Client: The target is a glycosyltransferase family 2 protein from Phenylobacterium.

Target sequence: MLSVIVETADAGDRLPALLSALTSLAVEGLVREVLIAGGGPPELLAVLREETGAELADDLATALAAARSDRLLVIPAKIRLKPGWLELLAKHLRSGGGDALLIGEGGFFGEKPFGVLIGRAPAVALTHPDLKRLRGQLGRGAARLA

Starting antibody Fv: VH: EVQLQESGPSLVKPSQTLSLTCSVTGDSISIHKVSWIRKFPGNKLEYMGYINRNGKTYYHPSLKSRISITRDTSKNQYYLQLNSVTTEDTATYYCASSFGAVWGAGTTVTVSS VL: DIVLTQSPATLSVTPGDSVSLSCRASQSISSLLHWYQQKSHESPRLLIKYASELQSGIPSRFSGSGSGTDFTLSINSVETEDFGMYFCQQLGSYPRTFGGGTKLEIK

Modelled complex:
Amino acid sequence: MLSVIVETADAGDRLPALLSALTSLAVEGLVREVLIAGGGPPELLAVLREETGAELADDLATALAAARSDRLLVIPAKIRLKPGWLELLAKHLRSGGGDALLIGEGGFFGEKPFGVLIGRAPAVALTHPDLKRLRGQLGRGAARLA
Amino acid sequence: EVQLQESGPSLVKPSQTLSLTCSVTGDSISIHKVSWIRKFPGNKLEYMGYINRNGKTYYHPSLKSRISITRDTSKNQYYLQLNSVTTEDTATYYCASSFGAVWGAGTTVTVSS
Amino acid sequence: DIVLTQSPATLSVTPGDSVSLSCRASQSISSLLHWYQQKSHESPRLLIKYASELQSGIPSRFSGSGSGTDFTLSINSVETEDFGMYFCQQLGSYPRTFGGGTKLEIK
Repeated sequence: MLSVIVETADAGDRLPALLSALTSLAVEGLVREVLIAGGGPPELLAVLREETGAELADDLATALAAARSDRLLVIPAKIRLKPGWLELLAKHLRSGGGDALLIGEGGFFGEKPFGVLIGRAPAVALTHPDLKRLRGQLGRGAARLA
Repeated sequence: EVQLQESGPSLVKPSQTLSLTCSVTGDSISIHKVSWIRKFPGNKLEYMGYINRNGKTYYHPSLKSRISITRDTSKNQYYLQLNSVTTEDTATYYCASSFGAVWGAGTTVTVSS
Repeated sequence: DIVLTQSPATLSVTPGDSVSLSCRASQSISSLLHWYQQKSHESPRLLIKYASELQSGIPSRFSGSGSGTDFTLSINSVETEDFGMYFCQQLGSYPRTFGGGTKLEIK
């Protein structure tokens, strides 16, 4: 089971879609908890906490420390993912898949947004965590889910 | 997939307590909250309240003195109790999951002498 | 309490027509509005979340728009399976409230 950390970076308008999709994985027993790191509009956050049980953390570092699972998925709230990404992630997790990048669509000059599926221990070891530094902790065998 | 189904009496006398059960089946281990909604004759919907996986409840203010929403996590069952019913409580009662993504089939309750 | 006013109360159309259903809130609810469909003898079905997000499994001919107080559910090329009641629900304030519904019926 995962702890999922959603990093908002002021991107509140995509947060409902992402949390709604993650509820599907929680129903399937693949996600233990969702943490929202970095805030957002208060009324929206209140509704999302009510609907999903998501917890709030001030920032990514705080969310990493509060996460209860040994495996984490860290994703930016503004990420756009291809249709079928939930099934792709679910199959990876059910097959006992290891560390991975979850590759999004878009980006400028071919740099695509991404999420990081990683063990909690290397993630919490970072002093100033961000998505790029989390990606840097992945081993050479890390899968790319696109 | 998750399925919800309401059960309970279809007829309740005025001043009695209405008790309904919402049974959750399928891959339901992680449902965060269950809401109760009722539909009056004439297609008017009222959000009655919810209970979440932490046991926290919310009740509509007009019902707060007479409503109780509880659960038994070992049975995957959620309960609505509405005390001191009147004919104005005649409605179809639904339970629903987070976002209203899954609704039960509904159970029609008539309050009549 | 936030009042949601749906219009029209009844909308008679021929399959293939494109239609828009209105929901107006008595005060701003940002984009915190859901749309539901309820056909005869069925439970409500979630169509649209947060004004514009299409629920998984809902046909792409359904779409939602609006923010603040004025919201629209659009159905592009109505099919025979689309006839029934449509309700909006607000989540911007407690208590959560529903609109009175729009009946979409065959002309």

Consultant: All structures and outcomes here are computed predictions, untested by experiment.

Client: Numbering each chain sequentially, what is the expected effect of heavy-chain N52K?

Consultant: It is expected to diminish binding sharply. This CDR-H2 asparagine has no stable target contact, and the lysine variant cannot be placed reliably, so contacts leave the drop unexplained.

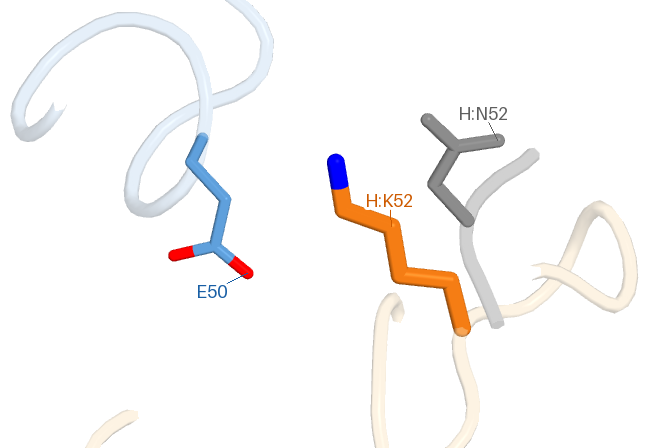
Heavy-chain N52K near target E50, with the old side chain gray, the new one orange and the target blue. Here and below, any dashes link polar atoms that lie close in one sampled model; the text goes by what most predictions agree on, which may be fewer bonds.

Client: Would heavy-chain N52K + F99L lose grip on the target?

Consultant: Yes, its predicted grip loosens greatly. In CDR-H3, F99 rests against target S20, E51 and T52, and its backbone hydrogen-bonds to E51. The variant has no dependable pose. Leucine may fill that space poorly, but N52K already fares badly alone. The starting sequence remains the working design.

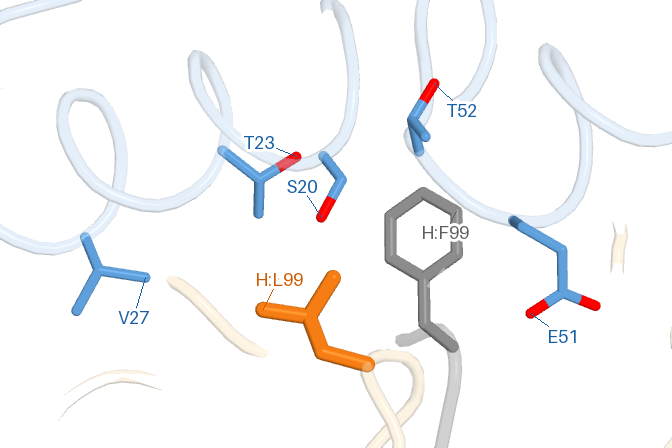
Heavy-chain F99L with target S20, T23, V27, E51 and T52.

Client: Would heavy-chain I31L + N52K impair recognition?

Consultant: No, recognition is predicted to improve, and this becomes the working design. K52 now touches target E50, and the pose shifts. Heavy-chain S28 and I29 gain hydrogen bonds to the target backbone at A26 and V31, while some packing is lost, including heavy-chain F99 against target S20. Since N52K alone does poorly, I31L makes the difference in this pairing. Neither residue at position 31 holds a steady target contact, so it may act by reshaping CDR-H1.

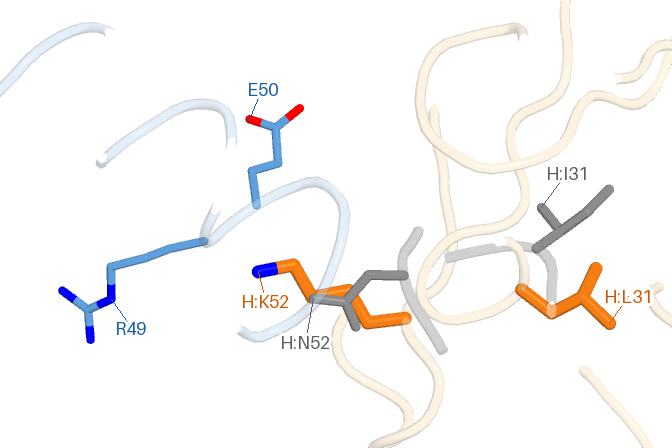
Heavy-chain I31L + N52K with target R49 and E50.

Client: Is heavy-chain D27R + K33R worth making?

Consultant: Probably not; binding is predicted to fall steeply. In CDR-H1, D27 only grazes target M1 and G29, whereas K33 forms salt bridges with target E50 and E51. No reliable pose remains. Arginine keeps lysine's charge, though its broader tip may fit badly, and the charge reversal at position 27 could equally be responsible.

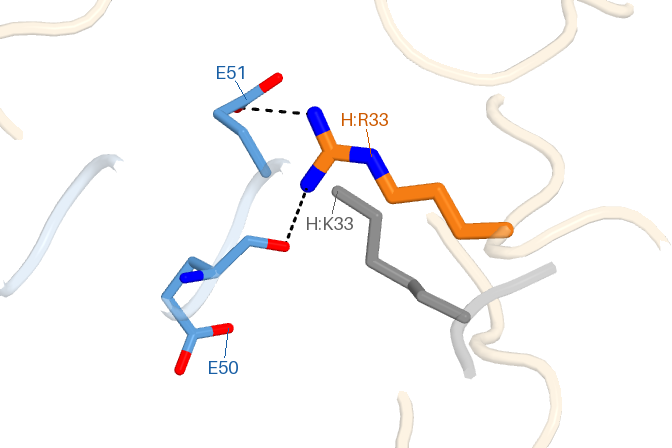
Heavy-chain K33R with target E50 and E51.

Client: Which way does affinity move with light-chain Y94F + R96M?

Consultant: Far downward, in the prediction. Both CDR-L3 residues engage target E50, Y94 through a hydrogen bond and R96 through a salt bridge. The variant lacks the hydroxyl and the positive charge, and finds no convincing placement. The glutamate plausibly needs polar partners, though each edit's share is unknown.

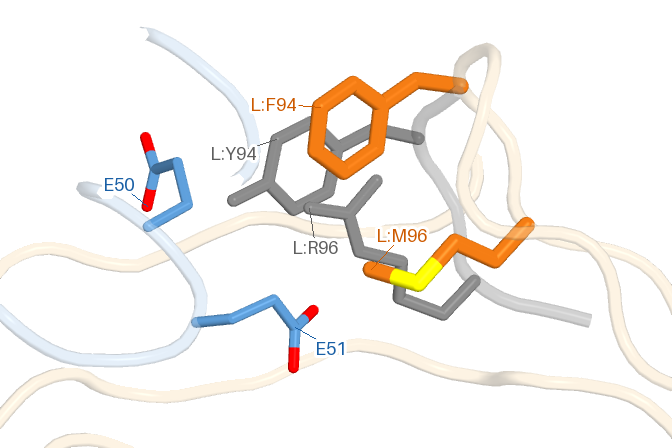
Light-chain Y94F + R96M with target E50 and E51.

Client: Would heavy-chain H32L beat the working design?

Consultant: Probably not; it is expected to fall far short. H32 in CDR-H1 lies against target E51, T52 and G53 and hydrogen-bonds to the G53 backbone. Leucine's side chain cannot make that bond, which may be why the pose becomes uncertain.

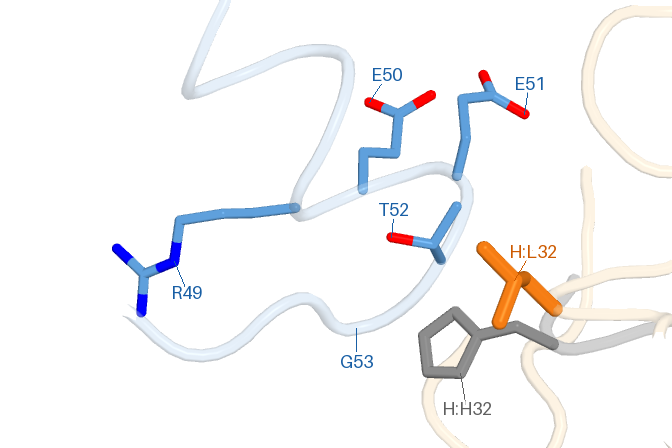
Heavy-chain H32L, overlaid on the earlier pose, with target R49 through G53.

Client: What should light-chain K49A do to binding?

Consultant: It is expected to enhance binding greatly, and it joins the working design. This framework lysine hydrogen-bonds to target S20 and presses against S20 and T23, while alanine just brushes S20. Elsewhere, target E50 gains a salt bridge from heavy-chain K52 and hydrogen bonds from heavy-chain Y50 and H32, although some CDR-H1 packing goes. Removing a long side chain may let the antibody settle better around E50, outweighing the lost local bond.

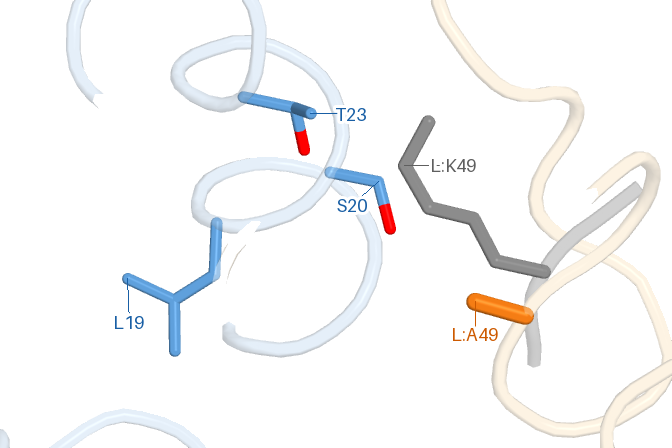
Light-chain K49A with target L19, S20 and T23.

Client: Would the antibody lose grip with heavy-chain S98N?

Consultant: Yes, its modelled grip loosens considerably. S98 in CDR-H3 sits against target E51 and hydrogen-bonds to its backbone. Asparagine bonds to the target T52 backbone instead, and heavy-chain I29 loses its hold on target V31. The larger side chain seems to trade one bond for another at the cost of disturbing CDR-H1.

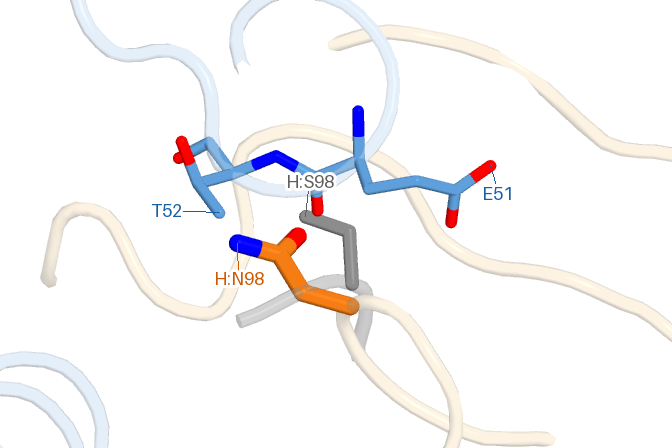
Heavy-chain S98N with target E51 and T52.

Client: Heavy-chain Y50H + light-chain E53D would impair recognition. True?

Consultant: True, predicted recognition is badly impaired. Y50 in CDR-H2 packs against target E50 and hydrogen-bonds to it, whereas histidine hardly reaches it. In CDR-L2, E53 touches target P16 and A17; aspartate keeps A17 and bonds to its backbone. Heavy-chain F99 also loses target L19 and A26. Shorter reach may matter at either edited position.

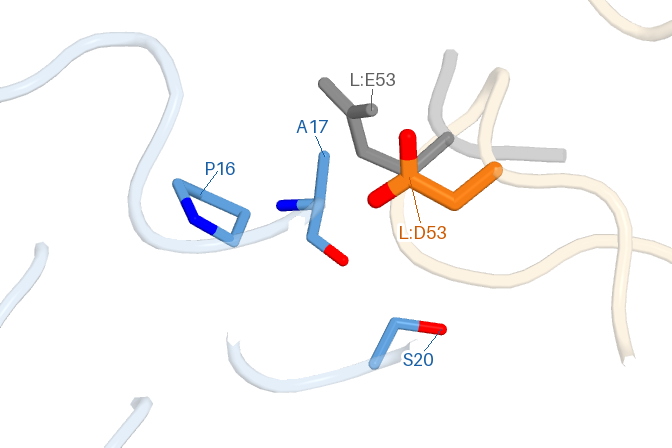
Light-chain E53D with target P16, A17 and S20.

Client: Is light-chain L32H worthwhile?

Consultant: Not for binding; little change is expected. L32 in CDR-L1 contacts target V47, and histidine keeps that contact while adding target L44. A polar ring may gain little from touching more hydrophobic surface. The working design keeps leucine.

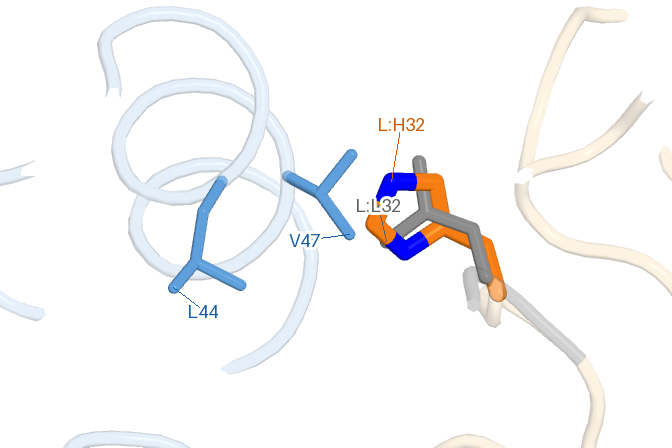
Light-chain L32H with target L44 and V47.

Client: Where does affinity go with heavy-chain D27L?

Consultant: Predicted affinity goes sharply downward. Aspartate only skims target M1 and G29, while leucine settles against G29. However, heavy-chain S28 loses that same contact, and heavy-chain I29 loses its backbone bond and packing with target V31. The new contact may pull the loop out of position.

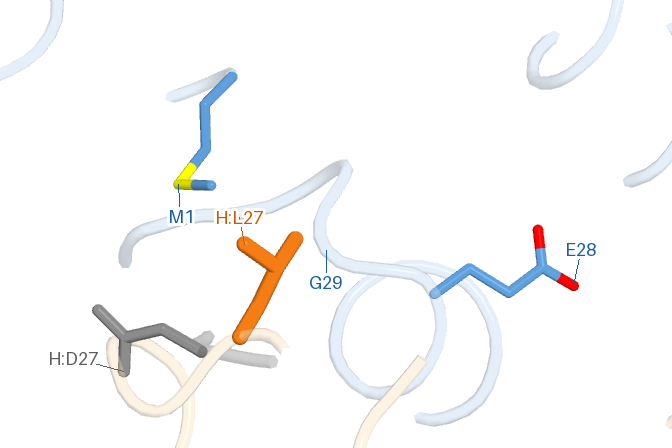
Heavy-chain D27L with target M1, E28 and G29.

Client: If built, would heavy-chain V102H outdo the working design?

Consultant: Probably not; its computed binding falls well short. Both side chains at this CDR-H3 position touch target V27. With histidine, though, heavy-chain V2, S30 and H32 lose hydrogen bonds to the target backbone at V27, A26 and E50, respectively. A bulkier, more polar ring probably prevents the close approach those bonds need.

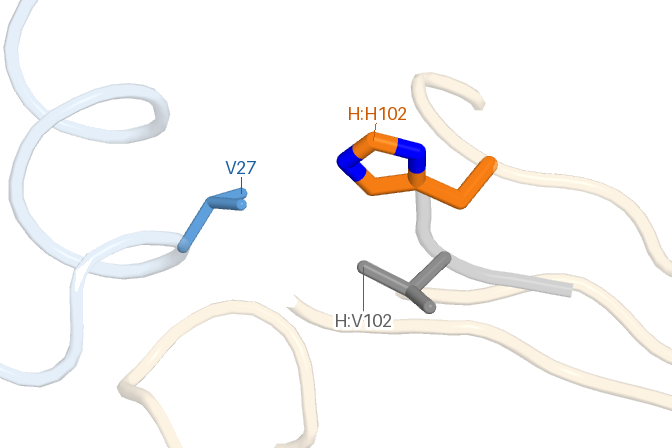
Heavy-chain V102H with target V27.

Client: What effect is expected from heavy-chain I29Q?

Consultant: It is expected to diminish binding greatly. I29 in CDR-H1 nestles among target V31, E33, V34 and T52, with a backbone-to-backbone hydrogen bond to V31. Glutamine merely grazes target M1, and heavy-chain S28 and S98 lose their bonds to the target backbone. This partly hydrophobic patch appears to suit a branched, nonpolar side chain.

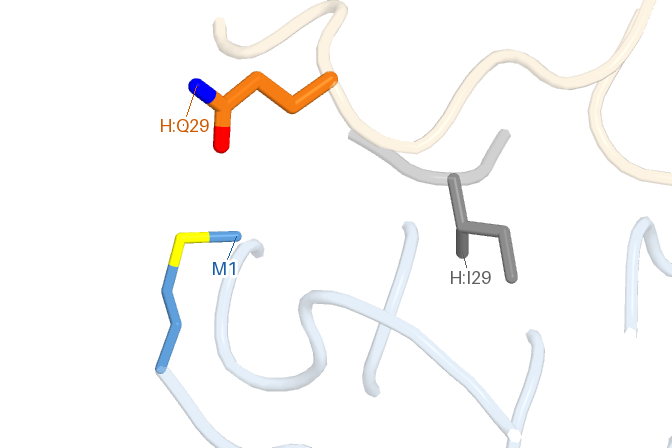
Heavy-chain I29Q near target M1, with the old binder overlaid on the new pose.

Client: Would heavy-chain I29N loosen the grip?

Consultant: Yes, the predicted grip is much looser. Asparagine keeps none of isoleucine's contacts, and heavy-chain V2 and S28 lose their hydrogen bonds to target V27 and A26. Amides of either length fare poorly, suggesting that nonpolar packing helps hold this stretch of backbone against the target.

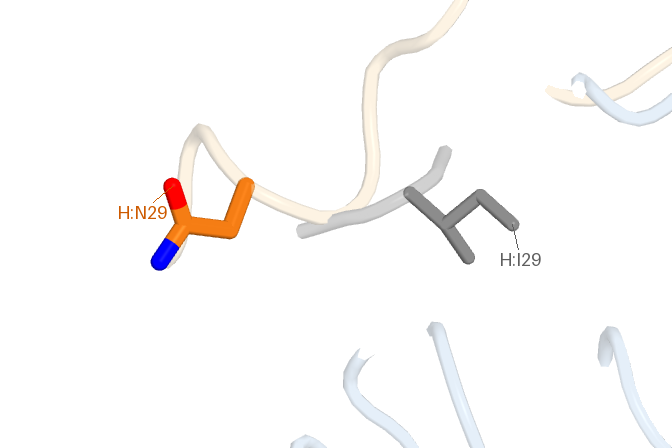
Heavy-chain I29N, with the old binder overlaid on the new pose and no target residue close enough to draw.

Client: Is it true that heavy-chain S98E + light-chain Y94D would impair recognition?

Consultant: Yes, a severe impairment is predicted. S98 hydrogen-bonds to the target E51 backbone and Y94 to target E50, and the variant has no trustworthy pose. Both edits put negative charge near those glutamates, so repulsion is a reasonable inference, though neither edit is isolated.

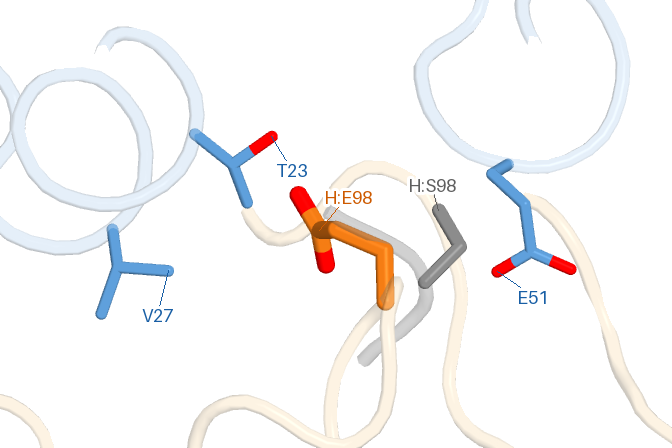
Heavy-chain S98E with target T23, V27 and E51.

Client: Which design comes out best overall?

Consultant: The one carrying heavy-chain I31L + N52K and light-chain K49A. It is predicted to bind far better than the start, with a confidently modelled interface.

Its sequence: VH: EVQLQESGPSLVKPSQTLSLTCSVTGDSISLHKVSWIRKFPGNKLEYMGYIKRNGKTYYHPSLKSRISITRDTSKNQYYLQLNSVTTEDTATYYCASSFGAVWGAGTTVTVSS VL: DIVLTQSPATLSVTPGDSVSLSCRASQSISSLLHWYQQKSHESPRLLIAYASELQSGIPSRFSGSGSGTDFTLSINSVETEDFGMYFCQQLGSYPRTFGGGTKLEIK

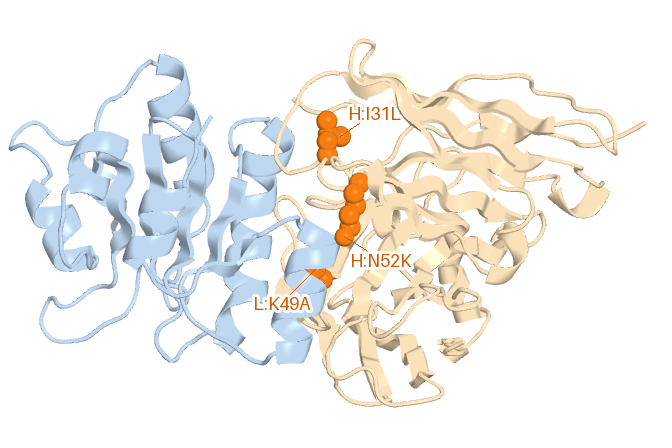
The whole complex, with the target pale blue, the binder pale orange, and heavy-chain I31L + N52K and light-chain K49A as orange spheres.

Client: What does this target want from a binder?

Consultant: The predictions favor positive charges and hydrogen-bond donors around its helical glutamates, E50 and E51. Heavy-chain K33 and K52 and light-chain R96 supply salt bridges, while heavy-chain Y50 and light-chain Y94 supply hydroxyls. Among these variants, K52 is favored only alongside heavy-chain L31.

They also favor a close fit to the target backbone, through heavy-chain V2, S28, I29, S30, H32 and a small S98. Nonpolar side chains support that fit: heavy-chain I29 against target V31 and V34, heavy-chain F99 against target L19, A26 and T52, and a compact heavy-chain V102 against target V27. Light-chain position 49 does better with alanine than lysine, while light-chain position 32 accepts leucine or histidine.

The predictions argue against polar replacements for heavy-chain I29, extra bulk at heavy-chain 98 or 102, and leucine at heavy-chain 27 or 32. Combined edits also caution against removing the glutamates' polar partners or placing acids beside them. A new local contact is best judged by what it costs elsewhere in the interface.